# Side-chain swaps in a minibinder against an ABM domain-containing protein

The target is an ABM domain-containing protein.

Target sequence: MISFTVRMRFATEDRAEIRSILQNLGAASRQEPGCGNYVAHTVESDPDTVVIYEQYRDAEALEAHRSSPHFEQWATNGLYRKMRERSLETLQEIV

Starting binder: GRRYLRILRNSSDPRLRAIARQIERLAQEEAPTREEIEAVIRALREVLAEGGITARERNAVENVLDLMSIIRHYAGRYRELIRIYLFR

Predicted structure:
């Protein structure tokens, strides 16, 4: 299992669009055979910040995610064009 | 990530310092090429595969690799995006 979180910040005026993008990206990503989890959140104390928890079975599954049409549509041509900050935290599973 | 690049630049590991210097050079080039971006990505992946770095360094490498992989998608904007994401 490969587990990580992604944190991104966006402009306040983009909130509705980012929510829509993440709903579409999340729905498609959860249909991938190698995706264990894909859950996007806003941070309640800072709603311009999004945290996404992602989990994939292995490196091949993660590569399939990153090369998918929905990743290109919603991440490459959506989120990444609008994000102002981005960081990733790799996780070690406890349970 | 300016902090992640700084971690690489200040590392005791010469592989990480070399990668940081390469990224710094790309930020100063008039028109970095896709191949130069791919070379940085390969070097980062090789360090992860070989290991021998601290958990803090590994997290920094993963973040730089993530950002470079994103930047790779935007031909004609490599220098600009390197400066935005890795120097701010």
């Amino acid at each position: 299992m490969i587990s990580f979180t992604v944190r991104m910040r966006f402009a306040t005026e983009d909130r509705a669009e980012i929510r829509s993008i993440l709903q579409n990206l999340g729905a498609a990503s959860r249909q991938e055979p190698g995706c264990g989890n894909y859950v996007a959140h806003t941070v309640e104390s800072d709603p311009d910040t999004v945290v996404i928890y992602e989990q994939y079975r292995d490196a091949e599954a993660l590569e399939a995610h990153r090369s998918s049409p929905h990743f290109e549509q919603w991440a490459t041509n959506g989120l990444y064009r609008k994000m102002r900050e981005r960081s990733l935290e790799t996780l070690q599973e406890i349970v | 990530g300016r902090r992640y690049l700084r971690i690489l630049r200040n590392s005791s590991d010469p592989r990480l310092r070399a990668i940081a210097r390469q990224i710094e050079r790309l930020a100063q080039e008039e028109a970095p090429t896709r191949e130069e971006i791919e070379a940085v990505i390969r070097a980062l992946r090789e360090v992860l595969a070989e290991g021998g770095i601290t958990a803090r360094e590994r997290n920094a490498v993963e973040n730089v690799l993530d950002l470079m992989s994103i930047i790779r998608h935007y031909a004609g904007r490599y220098r600009e995006l390197i400066r935005i994401y890795l120097f701010r």

All structures and binding changes described here are computed predictions, and none has been measured.

## Round 1: Y74H

Binder Y74, in the loop after helix 4, hydrogen-bonds to the backbone of target T76 and rests against R81. With Y74H, predicted affinity rises, and this design becomes the parent for further swaps. H74 sits against target T76 without either old contact, suggesting that a smaller polar side chain fits here.

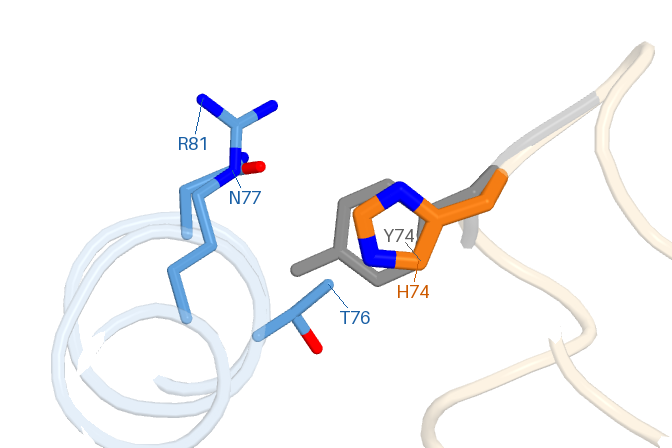
Y74H near target T76, N77 and R81 (blue), with the old side chain (gray) overlaid on the pose of the new (orange). Dashes in these pictures mark polar contacts in a single prediction; a bond that most other predictions lack is treated as absent in the text.

## Round 2: Y4H and E46R

Binder Y4 in helix 1 grazes target S87 and L88, while E46 in helix 3 has no lasting contact. The variant is predicted to bind more tightly, and both swaps are kept. H4 settles against target S87, and R46 finds no partner. The binder shifts, gaining hydrogen bonds from N59 to target E89 and from H73 to target E63. This reseating may explain the gain, but neither swap can be credited alone.

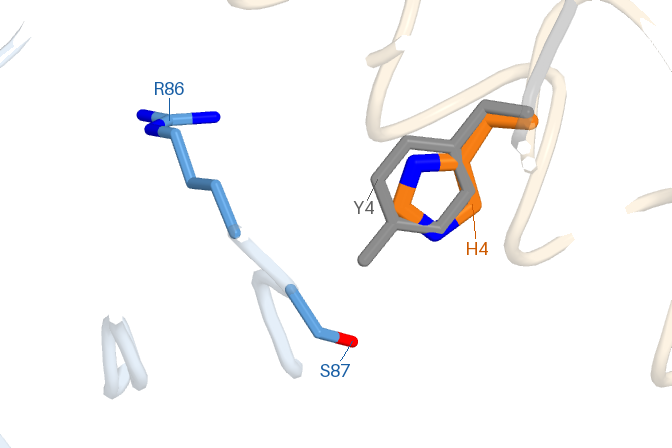
Y4H beside target R86 and S87, with the old binder overlaid on the new pose.

## Round 3: G1M and I84L

The binder's N-terminal G1 makes no stable contact, and I84 in helix 5 leans on target R81. Computed binding goes up, making this the new parent. M1 stays free, and L84 still meets target R81. Elsewhere, binder R2 gains a hydrogen bond to the target R84 backbone and binder N63 reaches S87, so the pair may help indirectly.

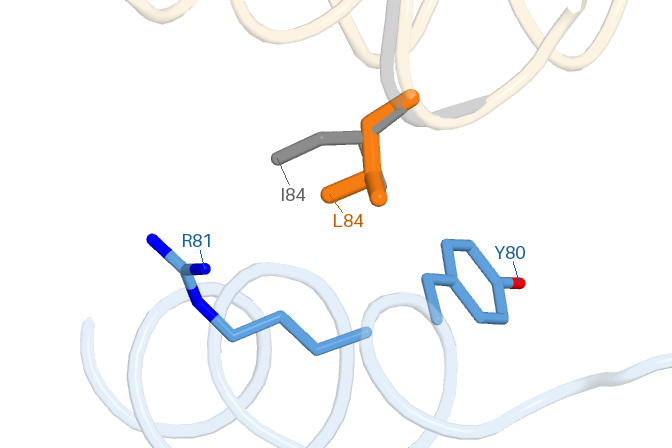
I84L beside target Y80 and R81.

## Round 4: H74L

In the parent, H74 touches target E72 and T76 and hydrogen-bonds to the latter. Predicted affinity falls sharply with leucine. L74 still touches T76 but cannot form the hydrogen bond, and the pose shifts, breaking contacts with target R84, S87 and E89. A polar residue here probably helps seat the binder.

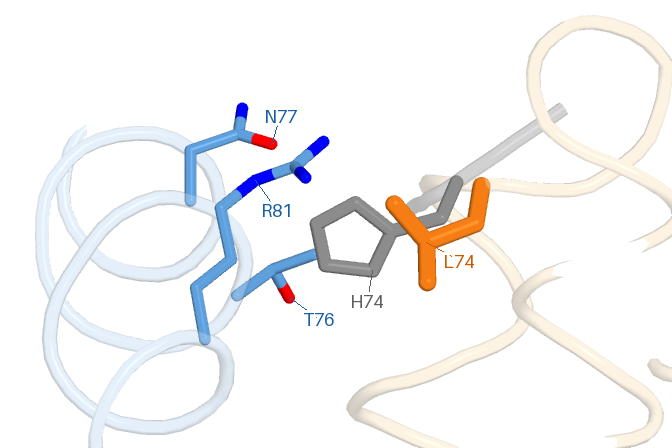
H74L near target T76, N77 and R81, with the parent overlaid on the new pose.

## Round 5: H74N and R77K

Binder H74 lies against target E72 and T76, while its loop neighbour R77 hydrogen-bonds to target N77 near the like-charged R81. Computed binding is essentially unchanged, and the parent stays. N74 only brushes T76, and K77 remains near R81 without bonding to N77. The lost hydrogen bonds seem dispensable when polarity and charge are preserved.

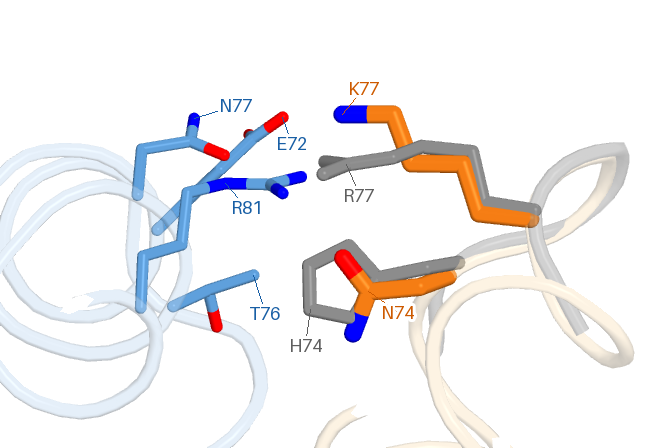
H74N and R77K with target E72, T76, N77 and R81.

## Round 6: L67Q

Binder L67 in helix 4 rests against target R86. The glutamine variant is predicted to bind far more weakly. Q67 still reaches R86, but binder Y85 loses its contact with target M83. A polar amide probably substitutes poorly for leucine against the arginine's hydrocarbon stem, disturbing nearby packing.

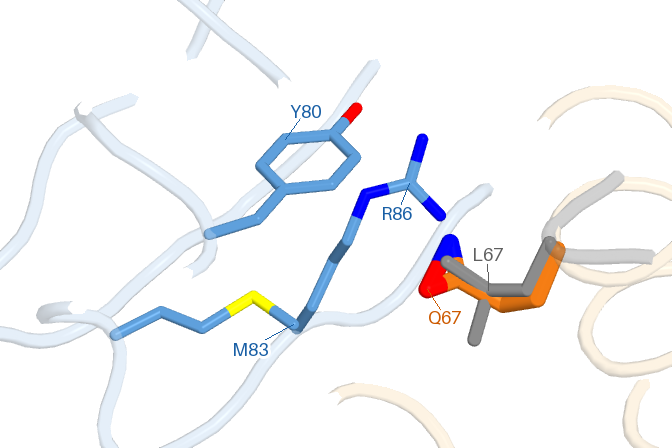
L67Q with target Y80, M83 and R86.

## Round 7: I70E and H73Q

In binder helix 4, I70 nestles among target R66, F71 and Y80, while H73 hydrogen-bonds to target E63 and touches R66 and S67. The pair underperforms badly in silico. E70 loses target Y80, and Q73 keeps the E63 bond but loses R66. Placing a charge in a partly aromatic patch is a plausible cost, although the swaps are not tested separately.

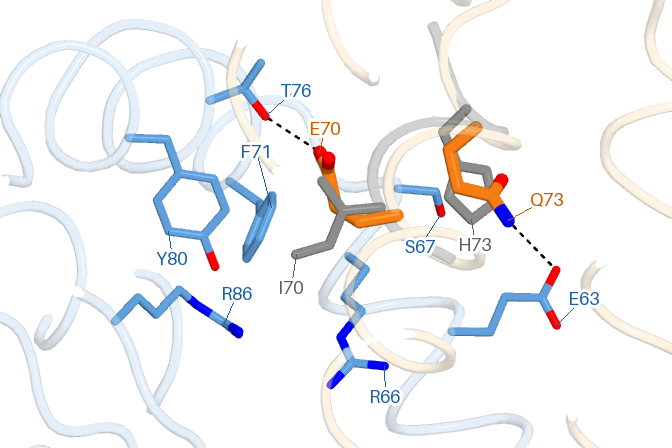
I70E and H73Q amid target residues including E63, R66, F71 and Y80.

## Round 8: N59L

From helix 4, binder N59 hydrogen-bonds to target E89 and the backbone of L88. Computed binding goes down. L59 merely skims target S87 through E89, and binder H4 loses S87. The polar groups of this strand likely suit an amide better than a hydrocarbon.

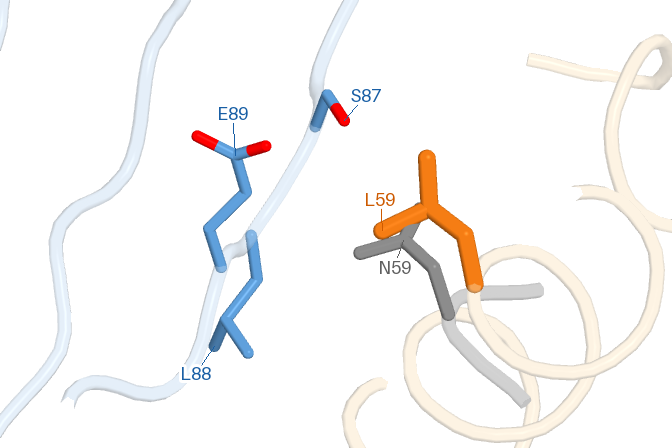
N59L beside target S87, L88 and E89.

## Round 9: R2K and E62K

Binder R2 hydrogen-bonds to the backbone of target M83 and R84, and E62 in helix 4 bonds to target T90. Predicted affinity falls steeply. Neither lysine keeps these bonds, and both make only glancing contact. Lysine lacks arginine's broad donor group and glutamate's acceptor oxygens, so either swap could be responsible.

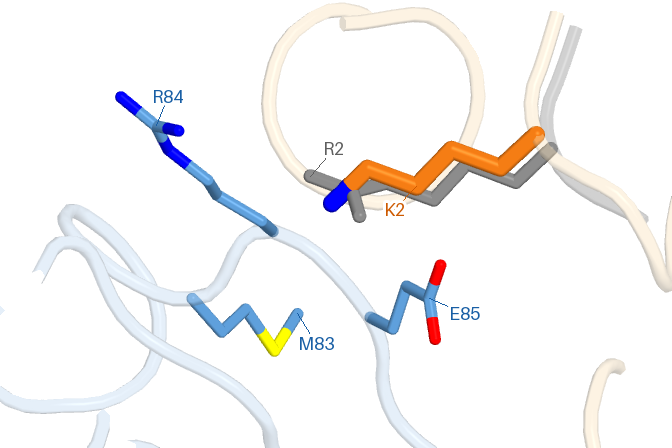
R2K beside target M83, R84 and E85.

## Round 10: H74Q and E80D

Binder H74 contacts target E72 and T76, and E80 in helix 5 forms a salt bridge with target R81. This design is predicted to bind more weakly. Q74 touches T76 and hydrogen-bonds to R81, while the shorter D80 loses contact. The pose shifts, giving up contacts with target R84, S87 and E89. Both the shift and the missing salt bridge may contribute.

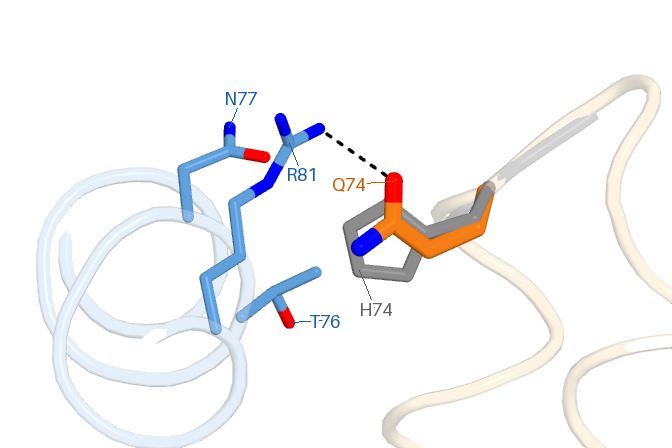
H74Q near target T76, N77 and R81, with the parent overlaid on the new pose.

## Round 11: H74F and R77M

Binder H74 and R77 hydrogen-bond to target T76 and N77, respectively. With both made hydrophobic, computed binding goes down sharply. The binder adopts a different pose, with F74 against target Y80 and R81 and M77 disengaged. As with H74L, losing polarity in this loop appears to unseat the binder.

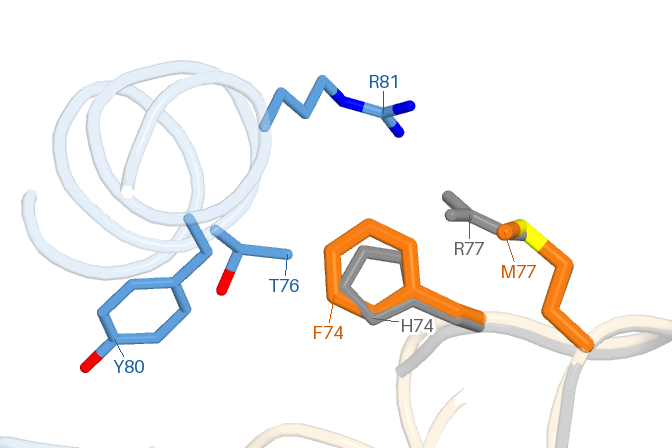
H74F and R77M near target T76, Y80 and R81, with the parent overlaid on the new pose.

## Round 12: R72K and H73L

In helix 4, binder R72 forms a salt bridge and H73 a hydrogen bond with target E63, and both lie near target R66. The variant roughly matches the parent in silico and is not kept. K72 disengages, while L73 lies against target E63 and R66. New salt bridges from binder R3 and R77 to target E85 and E72 may offset the bonds lost here and at binder R2 and N59.

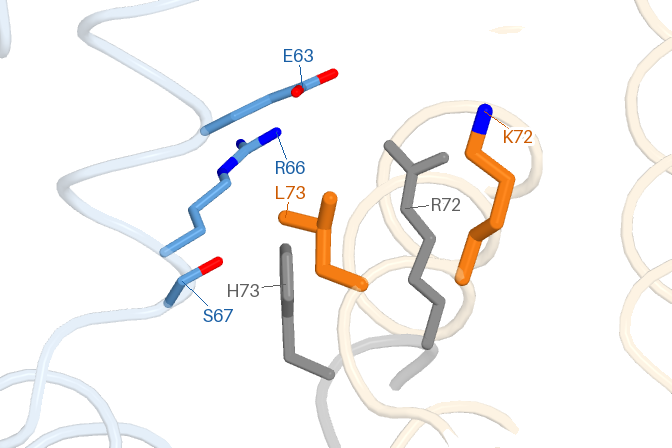
R72K and H73L with target E63, R66 and S67.

## Round 13: N63W

Binder N63 in helix 4 fits against target S87 and L88, hydrogen-bonding to the L88 backbone. Tryptophan makes predicted affinity fall a long way. W63 bonds to the target R86 backbone instead, and binder N59 and H4 lose their strand contacts. The large ring probably crowds this close approach.

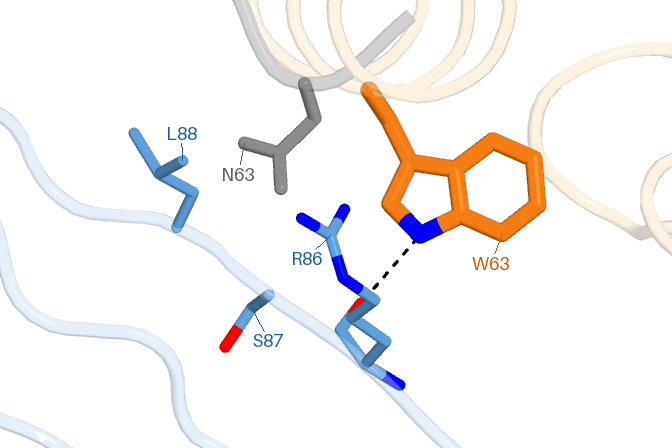
N63W beside target R86, S87 and L88.

## Round 14: L67R and R72K

Binder L67 touches target R86, and binder R72 pairs with target E63. The resulting design is predicted to bind much more weakly. K72 retains the salt bridge, while R67 hydrogen-bonds to the R86 backbone but brings positive charge beside that arginine. Repulsion there is a likely cause, since R72K is tolerated in round 12 and L67Q alone is costly.

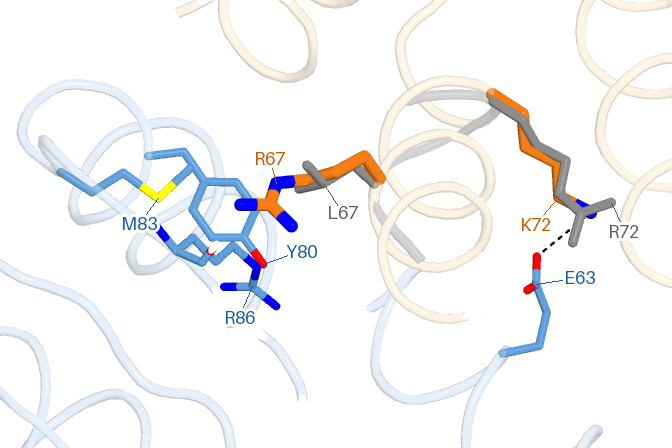
L67R and R72K with target E63, Y80, M83 and R86.

## Round 15: N63D and Y85F

Binder N63 bonds to the target L88 backbone, while Y85 in helix 5 bonds to the target T76 backbone and touches Y80 and M83. Predicted affinity holds about level, so the parent is retained. Both hydrogen bonds disappear, but D63 stays against target L88 and forms a salt bridge with R86, and F85 rests on T76 and Y80. Similar side-chain sizes and the new charge pair may compensate.

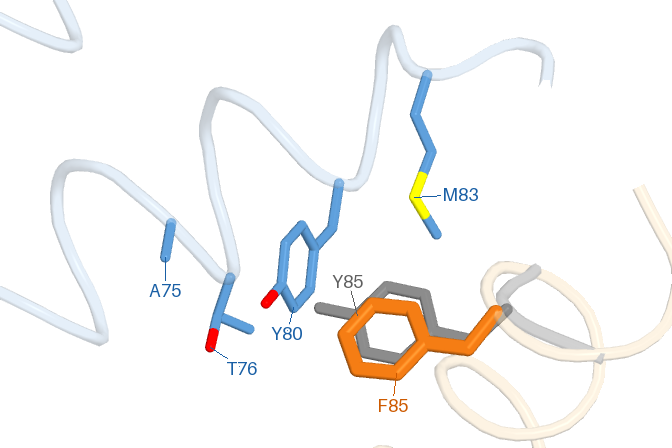
Y85F with target A75, T76, Y80 and M83.

## Round 16: R77V and R88K

Binder R77 hydrogen-bonds to target N77, whereas the binder's C-terminal R88 has no consistent partner. The variant greatly underperforms in silico. It cannot be placed reliably on the target, so contacts offer no explanation.

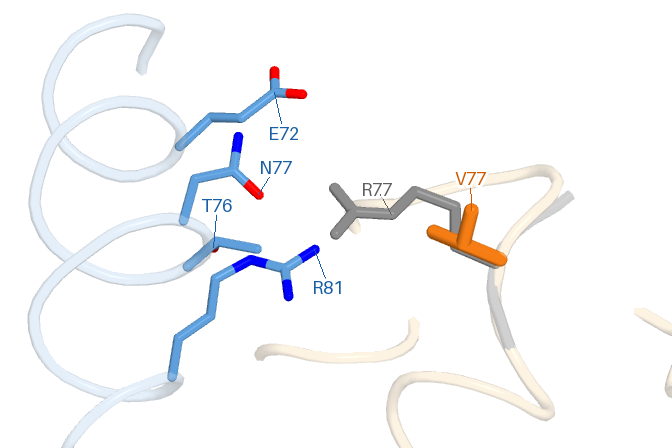
R77V near target E72, T76, N77 and R81, with the variant overlaid on the parent's pose.

## Round 17: S69E

Binder S69 in helix 4 touches target R66. With glutamate, computed binding goes down. E69 forms a salt bridge with R66 but also approaches the negative target E63, and binder R2 loses its bond to target R84. The repulsion and rearrangement may outweigh the new attraction.

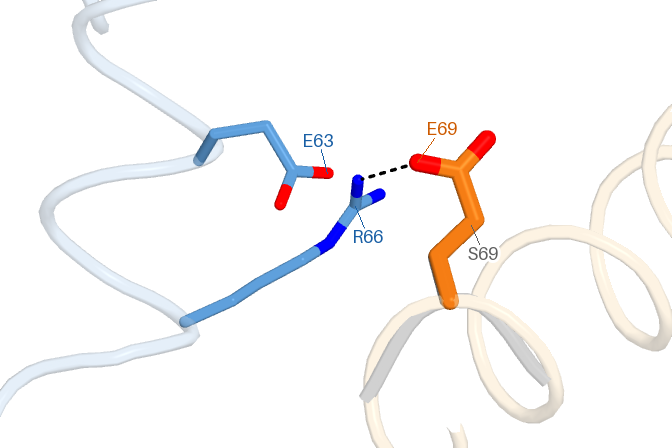
S69E with target E63 and R66.

## What the predictions favor

The best design comes from round 3 and carries G1M, Y4H, E46R, Y74H and I84L. It is predicted to bind far more tightly than the start, through a confidently modelled interface.

Final binder: MRRHLRILRNSSDPRLRAIARQIERLAQEEAPTREEIEAVIRALRRVLAEGGITARERNAVENVLDLMSIIRHHAGRYRELIRLYLFR

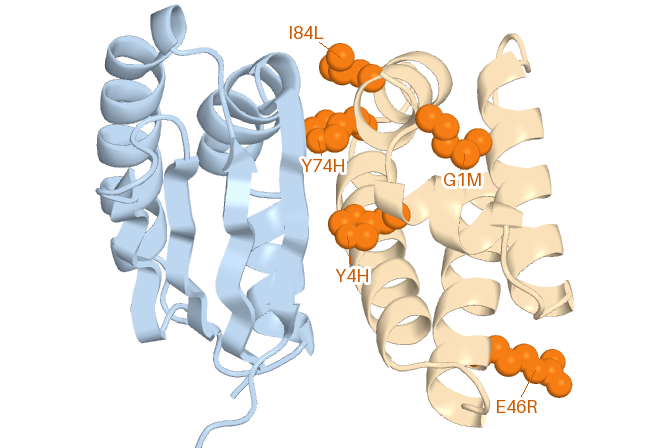
The final complex, with the target pale blue, the binder pale orange and side chains changed from the start as orange spheres.

Binder helix 4 carries most of the interface. Along the target strand from R86 to T90, the predictions favor asparagine at binder position 59, a compact polar residue at 63 and hydrophobic leucine at 67. Binder D66, never varied, forms salt bridges with target R66 and R86. In the following loop, position 74 appears to need a modest-sized polar side chain such as histidine.

Paired swaps give less certain support for keeping binder I70 against the target's aromatic patch, R2 and E62 for hydrogen bonds to the strand, a positive residue at 77 and E80 opposite target R81. Binder positions 72, 73 and 85 allow some variation, although only aromatic residues are examined at 85.

The predictions disfavor a polar or positive residue at binder position 67, great bulk at 63, hydrophobic residues at 59 or 74, and an acid at 69 beside target E63.